Swap by swap on a minibinder against Tail protein X

The residue that stands out on this site is a tryptophan on a helix of the target, Tail protein X from Bacteria. Around it lie small and greasy residues, and close by are several aspartates, so the surface offers a nonpolar patch with negative charge at its edges. The starting binder was a 90-residue minibinder that laid its first helix across this patch and brought a loop and the start of its second helix up to one side.

Target sequence: MRTVKTLSGDTWDVIAWRIWGDGADQAHMADLVDANPQHIDTAIFAGNVEIIVPEVEDAEPVSIPPWRQ
Starting binder sequence: SELERKIILLKLQIEMTKYKIKNVEEAIKNGEPVPVAPQAQLKNLGVEVPPFEPSGPIIESLEEKKEYYNFLKEVLKKLKEKLKKAEALQ

A model of the two together, with the target as the first chain:
């Protein structure tokens, strides 16, 4: 299990970028939030909060939700 | 459902964006540099905004701070529109 620690003022997208770099996208941020359900209501983090880093693959095969056609 | 999950993520993005806007406003007023958060791909949420290409991870010029501010305001507007649509589908 991999974890990282937040810096004060971190937002979810900054944390995802720190983990996966410029390749991070909204799906990676969603995976990060899903792996840390105890923080689901946190938008801005204090420092030194432990965040679980999920293993993610490159994008799943293209799946278009019905409302996006 | 995936719709409820999308709503949660949109709400998080909105609060994160408001925080960034406040920080840029303060940095413009006090003349301080501002760190630029890397952008998630907003196209996956159906949000189309002008691209913003910062000169680096920290911007110092007034011109770049104003560009970032305007970009964040547009992002916030689009996120709120998307949230309103998603909530109407619940």
């Amino acid at each position: 299990m991999r974890t990282v620690k937040t810096l004060s003022g971190d937002t979810w997208d900054v944390i995802a970028w720190r983990i996966w770099g410029d390749g991070a996208d909204q799906a990676h941020m969603a995976d990060l939030v899903d792996a840390n359900p105890q923080h689901i209501d946190t938008a801005i983090f204090a420092g030194n909060v432990e965040i679980i880093v999920p293993e993610v693959e490159d994008a799943e095969p293209v799946s278009i939700p019905p409302w996006r056609q | 459902s995936e719709l409820e999950r999308k709503i949660i993520l949109l709400k998080l993005q909105i609060e994160m964006t408001k925080y960034k806007i406040k920080n840029v406003e303060e940095a413009i007023k006090n003349g301080e540099p501002v760190p630029v958060a890397p952008q998630a791909q907003l196209k996956n949420l159906g949000v189309e905004v002008p691209p913003f290409e910062p000169s680096g991870p920290i911007i110092e010029s007034l011109e770049e701070k104003k560009e970032y501010y305007n970009f964040l305001k547009e992002v916030l507007k689009k996120l709120k529109e998307k949230l309103k649509k998603a909530e109407a589908l619940q």

The structures and binding effects described here were all computed; none was measured in a lab. Each mutant was built on the best design so far, and its swaps were kept only if it was predicted to bind more tightly.

The tryptophan is the target's Trp12. In the starting design, the binder's Leu12 and Met16 packed against it, while Leu9 sat on the target's Ala30 and Val33. Arg5 paired with the target's Asp34, and Pro38, in the loop, rested on the target's Trp17.

The first mutant was p.Lys20Arg, on helix 1. Lys20 made a salt bridge with the target's Asp13. With arginine there, predicted affinity rose by a large margin, and the swap was carried forward. Arg20 kept the salt bridge and added a hydrogen bond and packing on the target's Thr11. Elsewhere, Arg5 picked up a second salt bridge, to Asp31, and Pro38 reached Asp13 and Val14. A likely reason is that arginine can hold an acid and still hydrogen-bond to a neighbor.

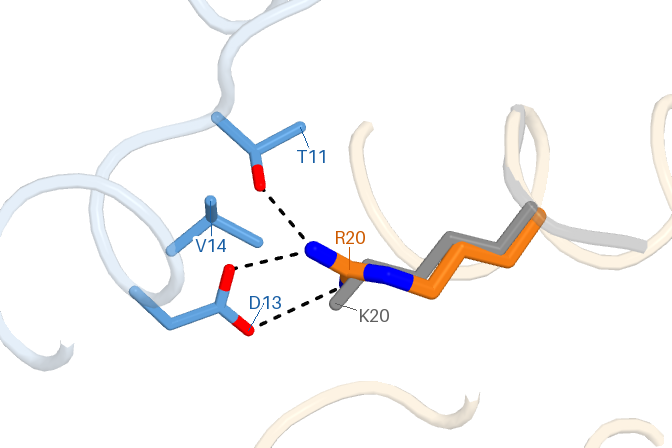
Close-up of p.Lys20Arg with the target's Thr11, Asp13 and Val14; the old side chain is gray, the new one orange and the target blue. The close-ups each come from a single predicted structure, whose polar contacts are dashed; a bond that most other predictions lack is treated as absent in the text.

Next came p.Pro38Ala, in the loop before helix 2. Pro38 was packed on the target's Asp13, Val14 and Trp17. The mutant was predicted to bind much more weakly, so proline stayed. Ala38 had only a faint contact with Asp25, and Arg5 lost its bridge to Asp31. Alanine is probably just too small to cover Trp17.

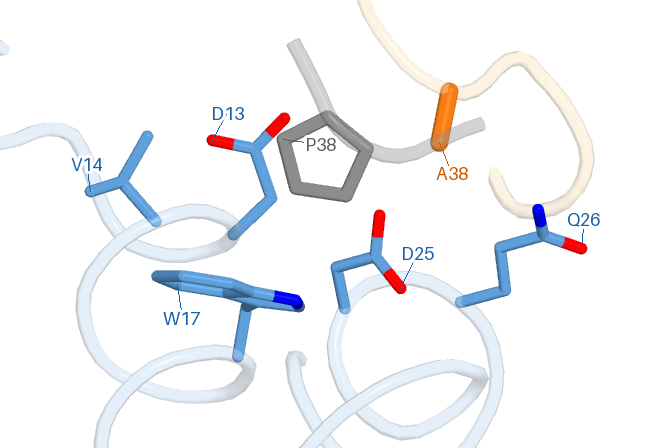
Close-up of p.Pro38Ala with the target's Asp13, Val14, Trp17, Asp25 and Gln26.

The p.Asn44Asp mutant changed helix 2, where the Asn44 side chain hydrogen-bonded to the backbone of the target's Ala27. Predicted affinity fell, clearly though not drastically, and asparagine was retained. Asp44 hydrogen-bonded to the backbone of Gln26 instead and packed on that residue, but it also sat close to the target's Asp25. Repulsion between the two negative charges may explain the drop.

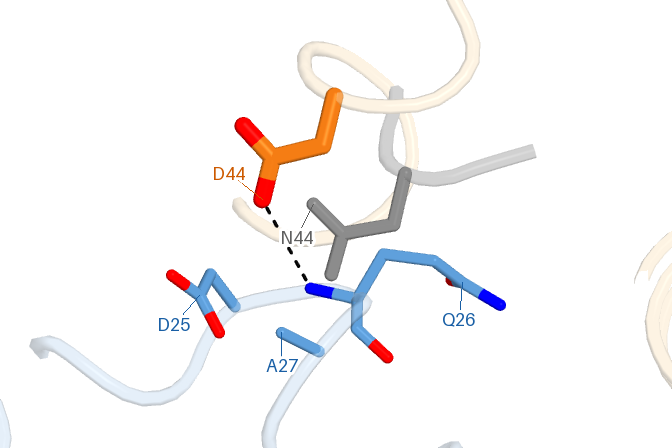
Close-up of p.Asn44Asp with the target's Asp25, Gln26 and Ala27.

The p.Ala37Lys + p.Gln41Gly mutant altered the loop and helix 2 together. Ala37 had no steady contact with the target, whereas Gln41 packed on the target's Asp13, Ala27 and Met29. The pair was predicted to bind far more weakly and was dropped. Lys37 only grazed Val14 and Trp67, and Gly41 was left with slight contact to Asp25 and Gln26. Glycine has no side chain to replace the lost packing, which probably mattered, but the pair doesn't separate the two swaps.

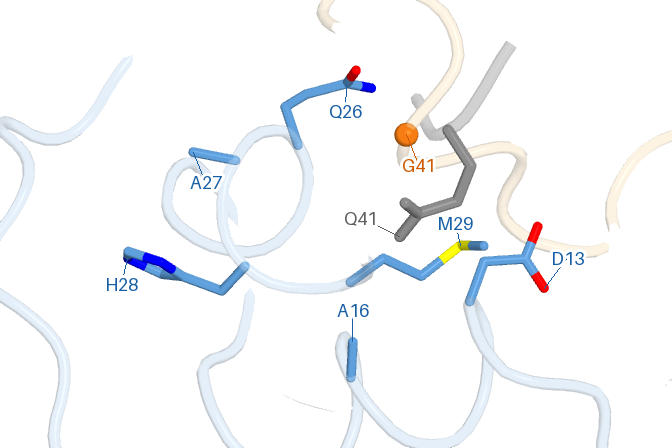
Close-up of p.Gln41Gly with the target's Asp13, Ala16, Gln26, Ala27, His28 and Met29.

In p.Pro38Lys + p.Asn44Tyr, one swap replaced the proline on the target's Asp13, Val14 and Trp17, and the other replaced the asparagine bonded to the backbone of Ala27. Predicted affinity dropped steeply, and neither swap was kept. On paper the new contacts looked respectable: Lys38 still packed on Trp17 and formed a salt bridge with Asp22, while Tyr44 packed on Gln26, Ala27 and Ala30. Arg20 lost its packing on Thr11, and Gln41 lost Asp13, but these contacts don't really account for so large a fall.

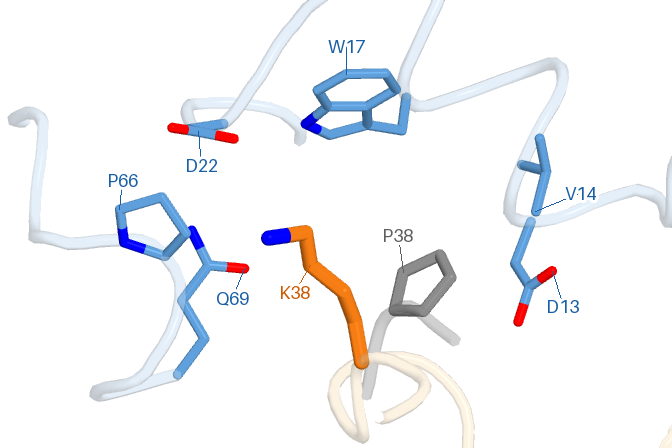
Close-up of p.Pro38Lys with the target's Asp13, Val14, Trp17, Asp22, Pro66 and Gln69.

The p.Leu12Glu + p.Ala40Leu mutant went to the middle of the patch. Leu12, on helix 1, packed on the target's Trp12, Val33 and Ala43; Ala40, on helix 2, made slight contact with Ala27. The result was a much weaker predicted binder, and the best design so far stood. The model gave no trustworthy placement for the mutant, so there are no new contacts to read. A charged glutamate among nonpolar residues is a plausible cause, though the leucine at 40 could have contributed.

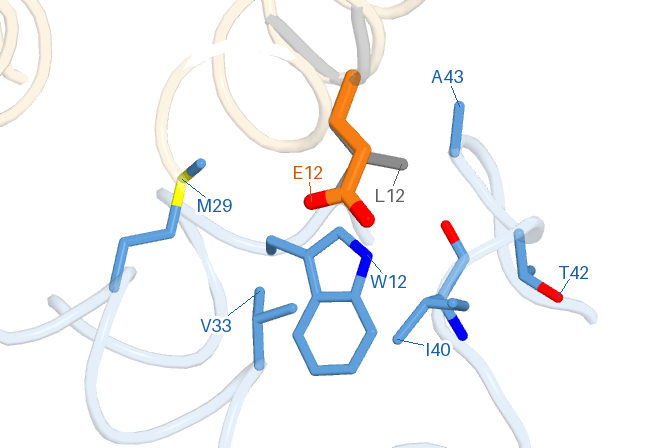
Close-up of p.Leu12Glu, laid onto the earlier design's pose, with the target's Trp12, Met29, Val33, Ile40, Thr42 and Ala43.

The same glutamate appeared with a different partner in p.Leu12Glu + p.Arg20Gly. This mutant replaced the leucine on Trp12, Val33 and Ala43 along with the arginine that held the target's Asp13 and Thr11. It, too, was predicted to bind far more weakly, and it was set aside. Again the binder could not be placed reliably. The swaps put a charge in a greasy spot and removed a charge that faced an acid, and either could have done the damage.

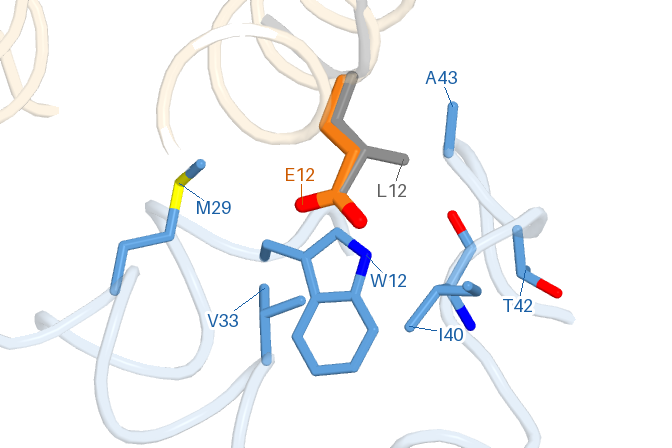
Close-up of p.Leu12Glu, laid onto the earlier design's pose, with the target's Trp12, Met29, Val33, Ile40, Thr42 and Ala43.

In p.Met16Ile + p.Lys82Leu, the first swap was on helix 1, where Met16 packed on the target's Thr11, Trp12, Asp13, Met29 and Ala43. The second was on helix 3, where Lys82 had no steady contact with the target. This mutant was predicted to bind more tightly and became the best design so far. Ile16 kept Thr11, Trp12 and Ala43 but gave up Asp13 and Met29, Tyr19 gained packing on Thr11, and Leu82 still made no steady contact. With fewer contacts at 16, the interface doesn't explain the gain, nor can it be assigned to either swap.

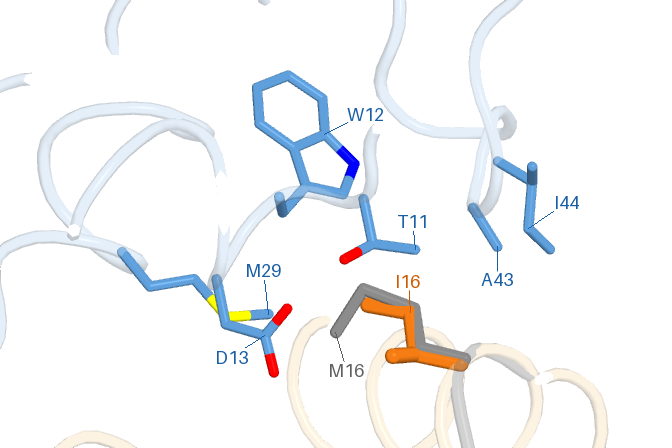
Close-up of p.Met16Ile with the target's Thr11, Trp12, Asp13, Met29, Ala43 and Ile44.

The p.Ile16Lys + p.Asn44Ala mutant put a lysine where the new isoleucine packed on Thr11, Trp12 and Ala43, and trimmed Asn44, which packed on the target's Ala27. Predicted affinity fell sharply, so both residues were restored. No dependable pose came out of the model. The likelier problem is a charged lysine facing Trp12 and Ala43, but the pair leaves that open.

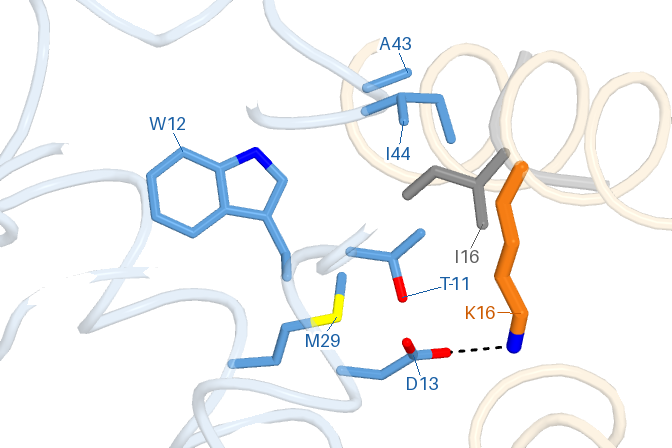
Close-up of p.Ile16Lys with the target's Thr11, Trp12, Asp13, Met29, Ala43 and Ile44.

Two helix 1 positions changed in p.Glu15Ile + p.Arg20Gln. Glu15 only brushed the target's Ala43 and Ile44, while Arg20 hydrogen-bonded to Thr11 and bridged to Asp13. The mutant was predicted to bind much more weakly and went no further. Its position on the target was too uncertain to interpret. Glutamine is neutral and cannot form a salt bridge with Asp13, which may be the main loss, though the isoleucine was not tested alone.

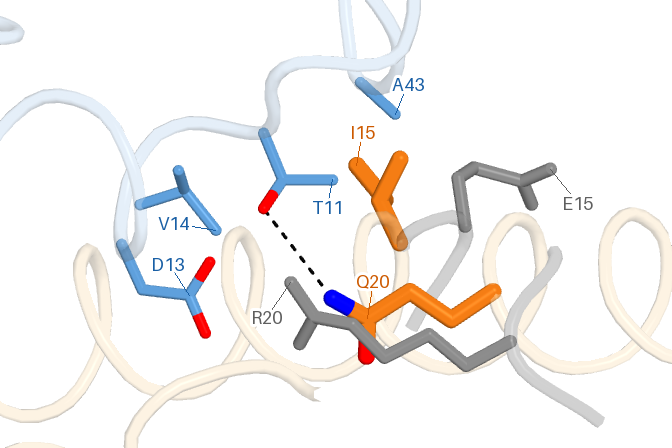
Close-up of p.Arg20Gln and p.Glu15Ile with the target's Thr11, Asp13, Val14 and Ala43.

The p.Arg5Met mutant changed a single residue near the start of helix 1. Arg5 made salt bridges with the target's Asp31 and Asp34 and packed on Asp34. Without it, predicted affinity collapsed, and arginine was kept. The model no longer settled on a credible pose. Since methionine carries no charge, losing the pairing with two acids is the natural explanation.

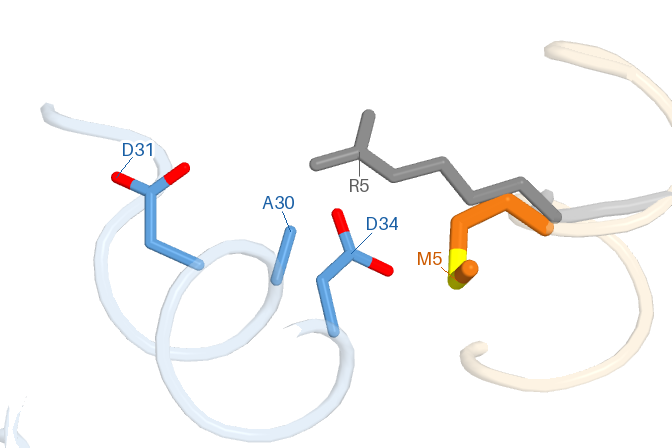
Close-up of p.Arg5Met, laid onto the earlier design's pose, with the target's Ala30, Asp31 and Asp34.

Helix 2 was changed at two places in p.Gln41Asp + p.Asn44Gln. Gln41 packed on the target's Asp13 and Met29, and Asn44 packed on Ala27. The mutant was predicted to bind more tightly, and both swaps were carried forward. The Asp41 side chain hydrogen-bonded to the backbone of His28 and Met29 and packed on Ala27 and Met29; Gln44 packed on Ala27 and hydrogen-bonded to its backbone. Leu12 and Gln13 also gained packing on Met29, and Ala40 on Ala27, although Gln13 lost a hydrogen bond to Asp13. The added backbone hydrogen bonds probably helped, with credit shared between the swaps.

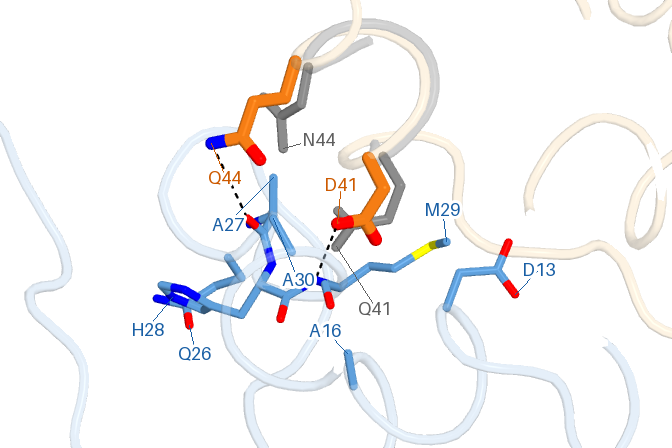
Close-up of p.Gln41Asp and p.Asn44Gln with the target's Asp13, Ala16, Gln26, Ala27, His28, Met29 and Ala30.

The p.Glu15Arg + p.Ile16Leu mutant returned to helix 1, where Glu15 lightly touched Ala43 and Ile44 and Ile16 packed on Thr11, Trp12 and Ala43. It was predicted to bind far more weakly, and the best design so far was unchanged. The pose could not be trusted. Leucine is as greasy as isoleucine, so shape at 16 or the reversed charge at 15 might be responsible; the data can't say which.

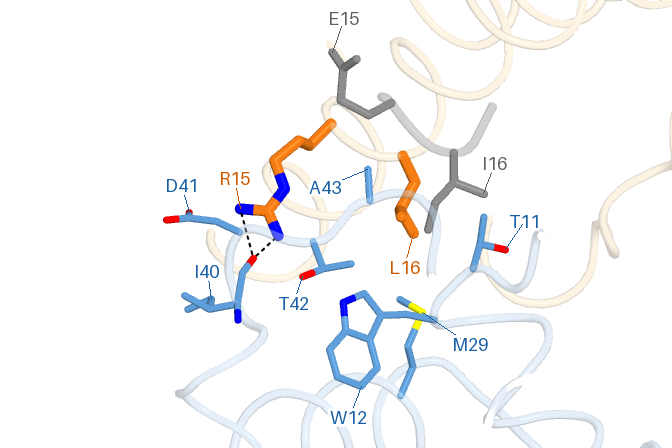
Close-up of p.Ile16Leu and p.Glu15Arg with the target's Thr11, Trp12, Met29, Ile40, Asp41, Thr42 and Ala43.

The p.Asp41Met mutant tested position 41 by itself. Asp41 held the backbone of His28 and Met29 and packed on Ala27 and Met29. Predicted affinity fell a long way, and aspartate stayed. Met41 packed on Asp13, Ala24, Asp25 and Met29, but Leu12 and Gln13 lost their packing on Met29, and Ala40 lost Ala27. Methionine's side chain couldn't replace the backbone hydrogen bonds, and it ended up beside two acids that offer it little.

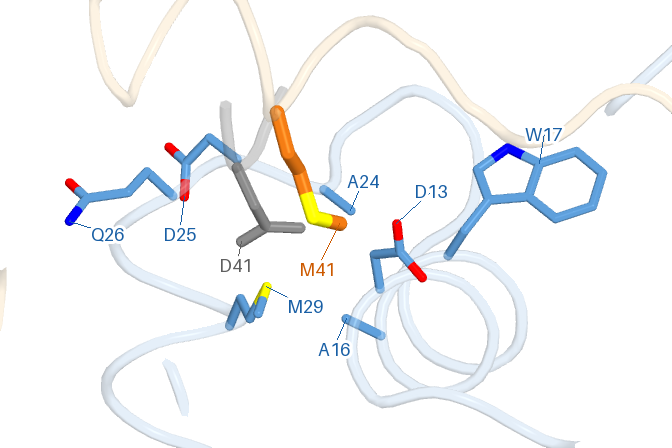
Close-up of p.Asp41Met with the target's Asp13, Ala16, Trp17, Ala24, Asp25, Gln26 and Met29.

In p.Leu12Phe + p.Arg20Gln, the leucine packed on Trp12, Met29, Val33 and Ala43 became an aromatic, and the arginine holding Thr11 and Asp13 became neutral. The mutant was predicted to bind much more weakly and was rejected. No reliable pose emerged. Phenylalanine may be too bulky for the space leucine filled, but the loss of charge at 20 is an equally good suspect.

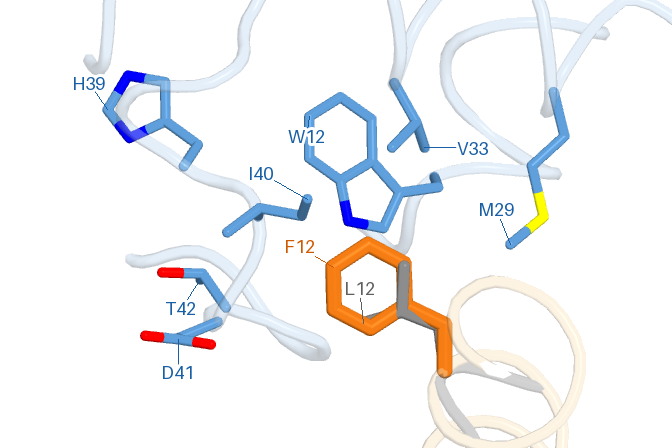
Close-up of p.Leu12Phe, laid onto the earlier design's pose, with the target's Trp12, Met29, Val33, His39, Ile40, Asp41 and Thr42.

The p.Glu15Met + p.Ala40Ile mutant affected the lightly touching Glu15, near Ala43 and Ile44, and Ala40, which packed on Ala27. Predicted affinity again fell by a wide margin, and neither swap was adopted. The whole binder shifted: Met15 made no steady contact, Ile40 only skimmed Ile44, and packing was lost from Arg5 to Asp34, Leu12 to Met29 and Ile16 to Trp12. The larger isoleucine may not have fitted where alanine did, though the methionine is not ruled out.

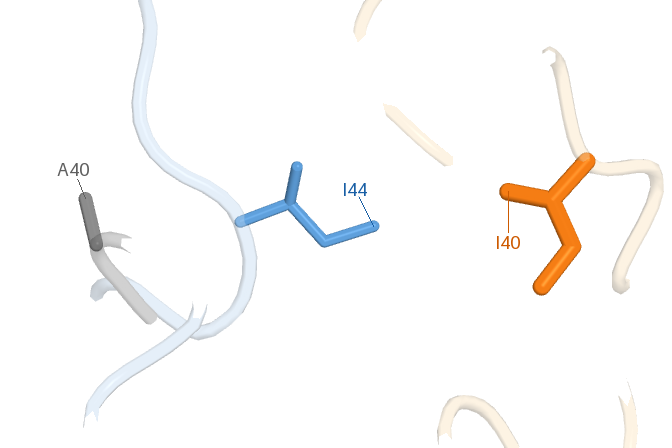
Close-up of p.Ala40Ile, with the old binder laid onto the new pose, and the target's Ile44.

The overall best was therefore the p.Gln41Asp + p.Asn44Gln mutant, which also carried p.Lys20Arg, p.Met16Ile and p.Lys82Leu. It was predicted to bind far more tightly than the starting design.

Best binder sequence: SELERKIILLKLQIEITKYRIKNVEEAIKNGEPVPVAPQADLKQLGVEVPPFEPSGPIIESLEEKKEYYNFLKEVLKKLKELLKKAEALQ

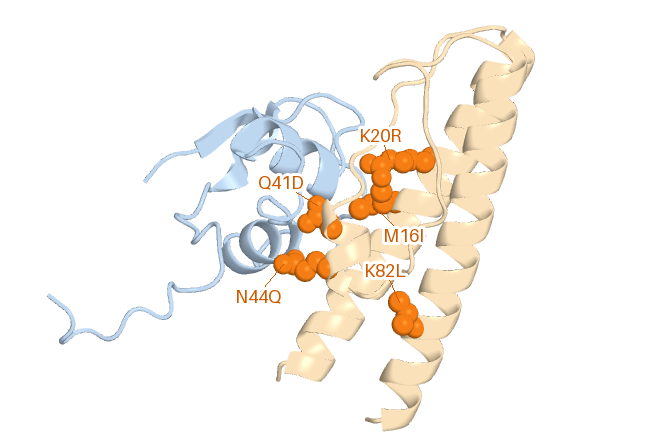
The whole final complex, with the target pale blue, the binder pale orange and the side chains that differ from the start shown as orange spheres.

So what does this target want from a binder? The predictions favor a greasy stripe on helix 1 with positive charge toward both ends. Arginine at 5, facing Asp31 and Asp34, has the clearest support, since removing it alone was predicted to be very costly. Arginine at 20 suits Asp13 and Thr11, and clearly beat lysine; glycine and glutamine did badly there, but only alongside other swaps. At 12, leucine looks right against Trp12, Val33 and Ala43, while glutamate and phenylalanine failed in pairs. At 16, isoleucine is the best supported choice, with lysine and leucine both in losing pairs. Leu9 and Ile8 also sit on nonpolar residues, but were never varied.

Beside helix 1, proline at 38 is favored for covering Trp17; alanine alone was much worse. At 41 the predictions favor a short acid that reaches the backbone of His28 and Met29, not methionine. At 44, a neutral polar side chain that can bond to the backbone of Ala27 looks best, and an acid near Asp25 is best avoided. Position 40 seems to want to stay small, and Glu15 is safest left alone, though both were only tested in pairs. In short, match the aspartates with arginine, keep charge away from the Trp12 patch, and don't assume that extra contacts mean tighter predicted binding.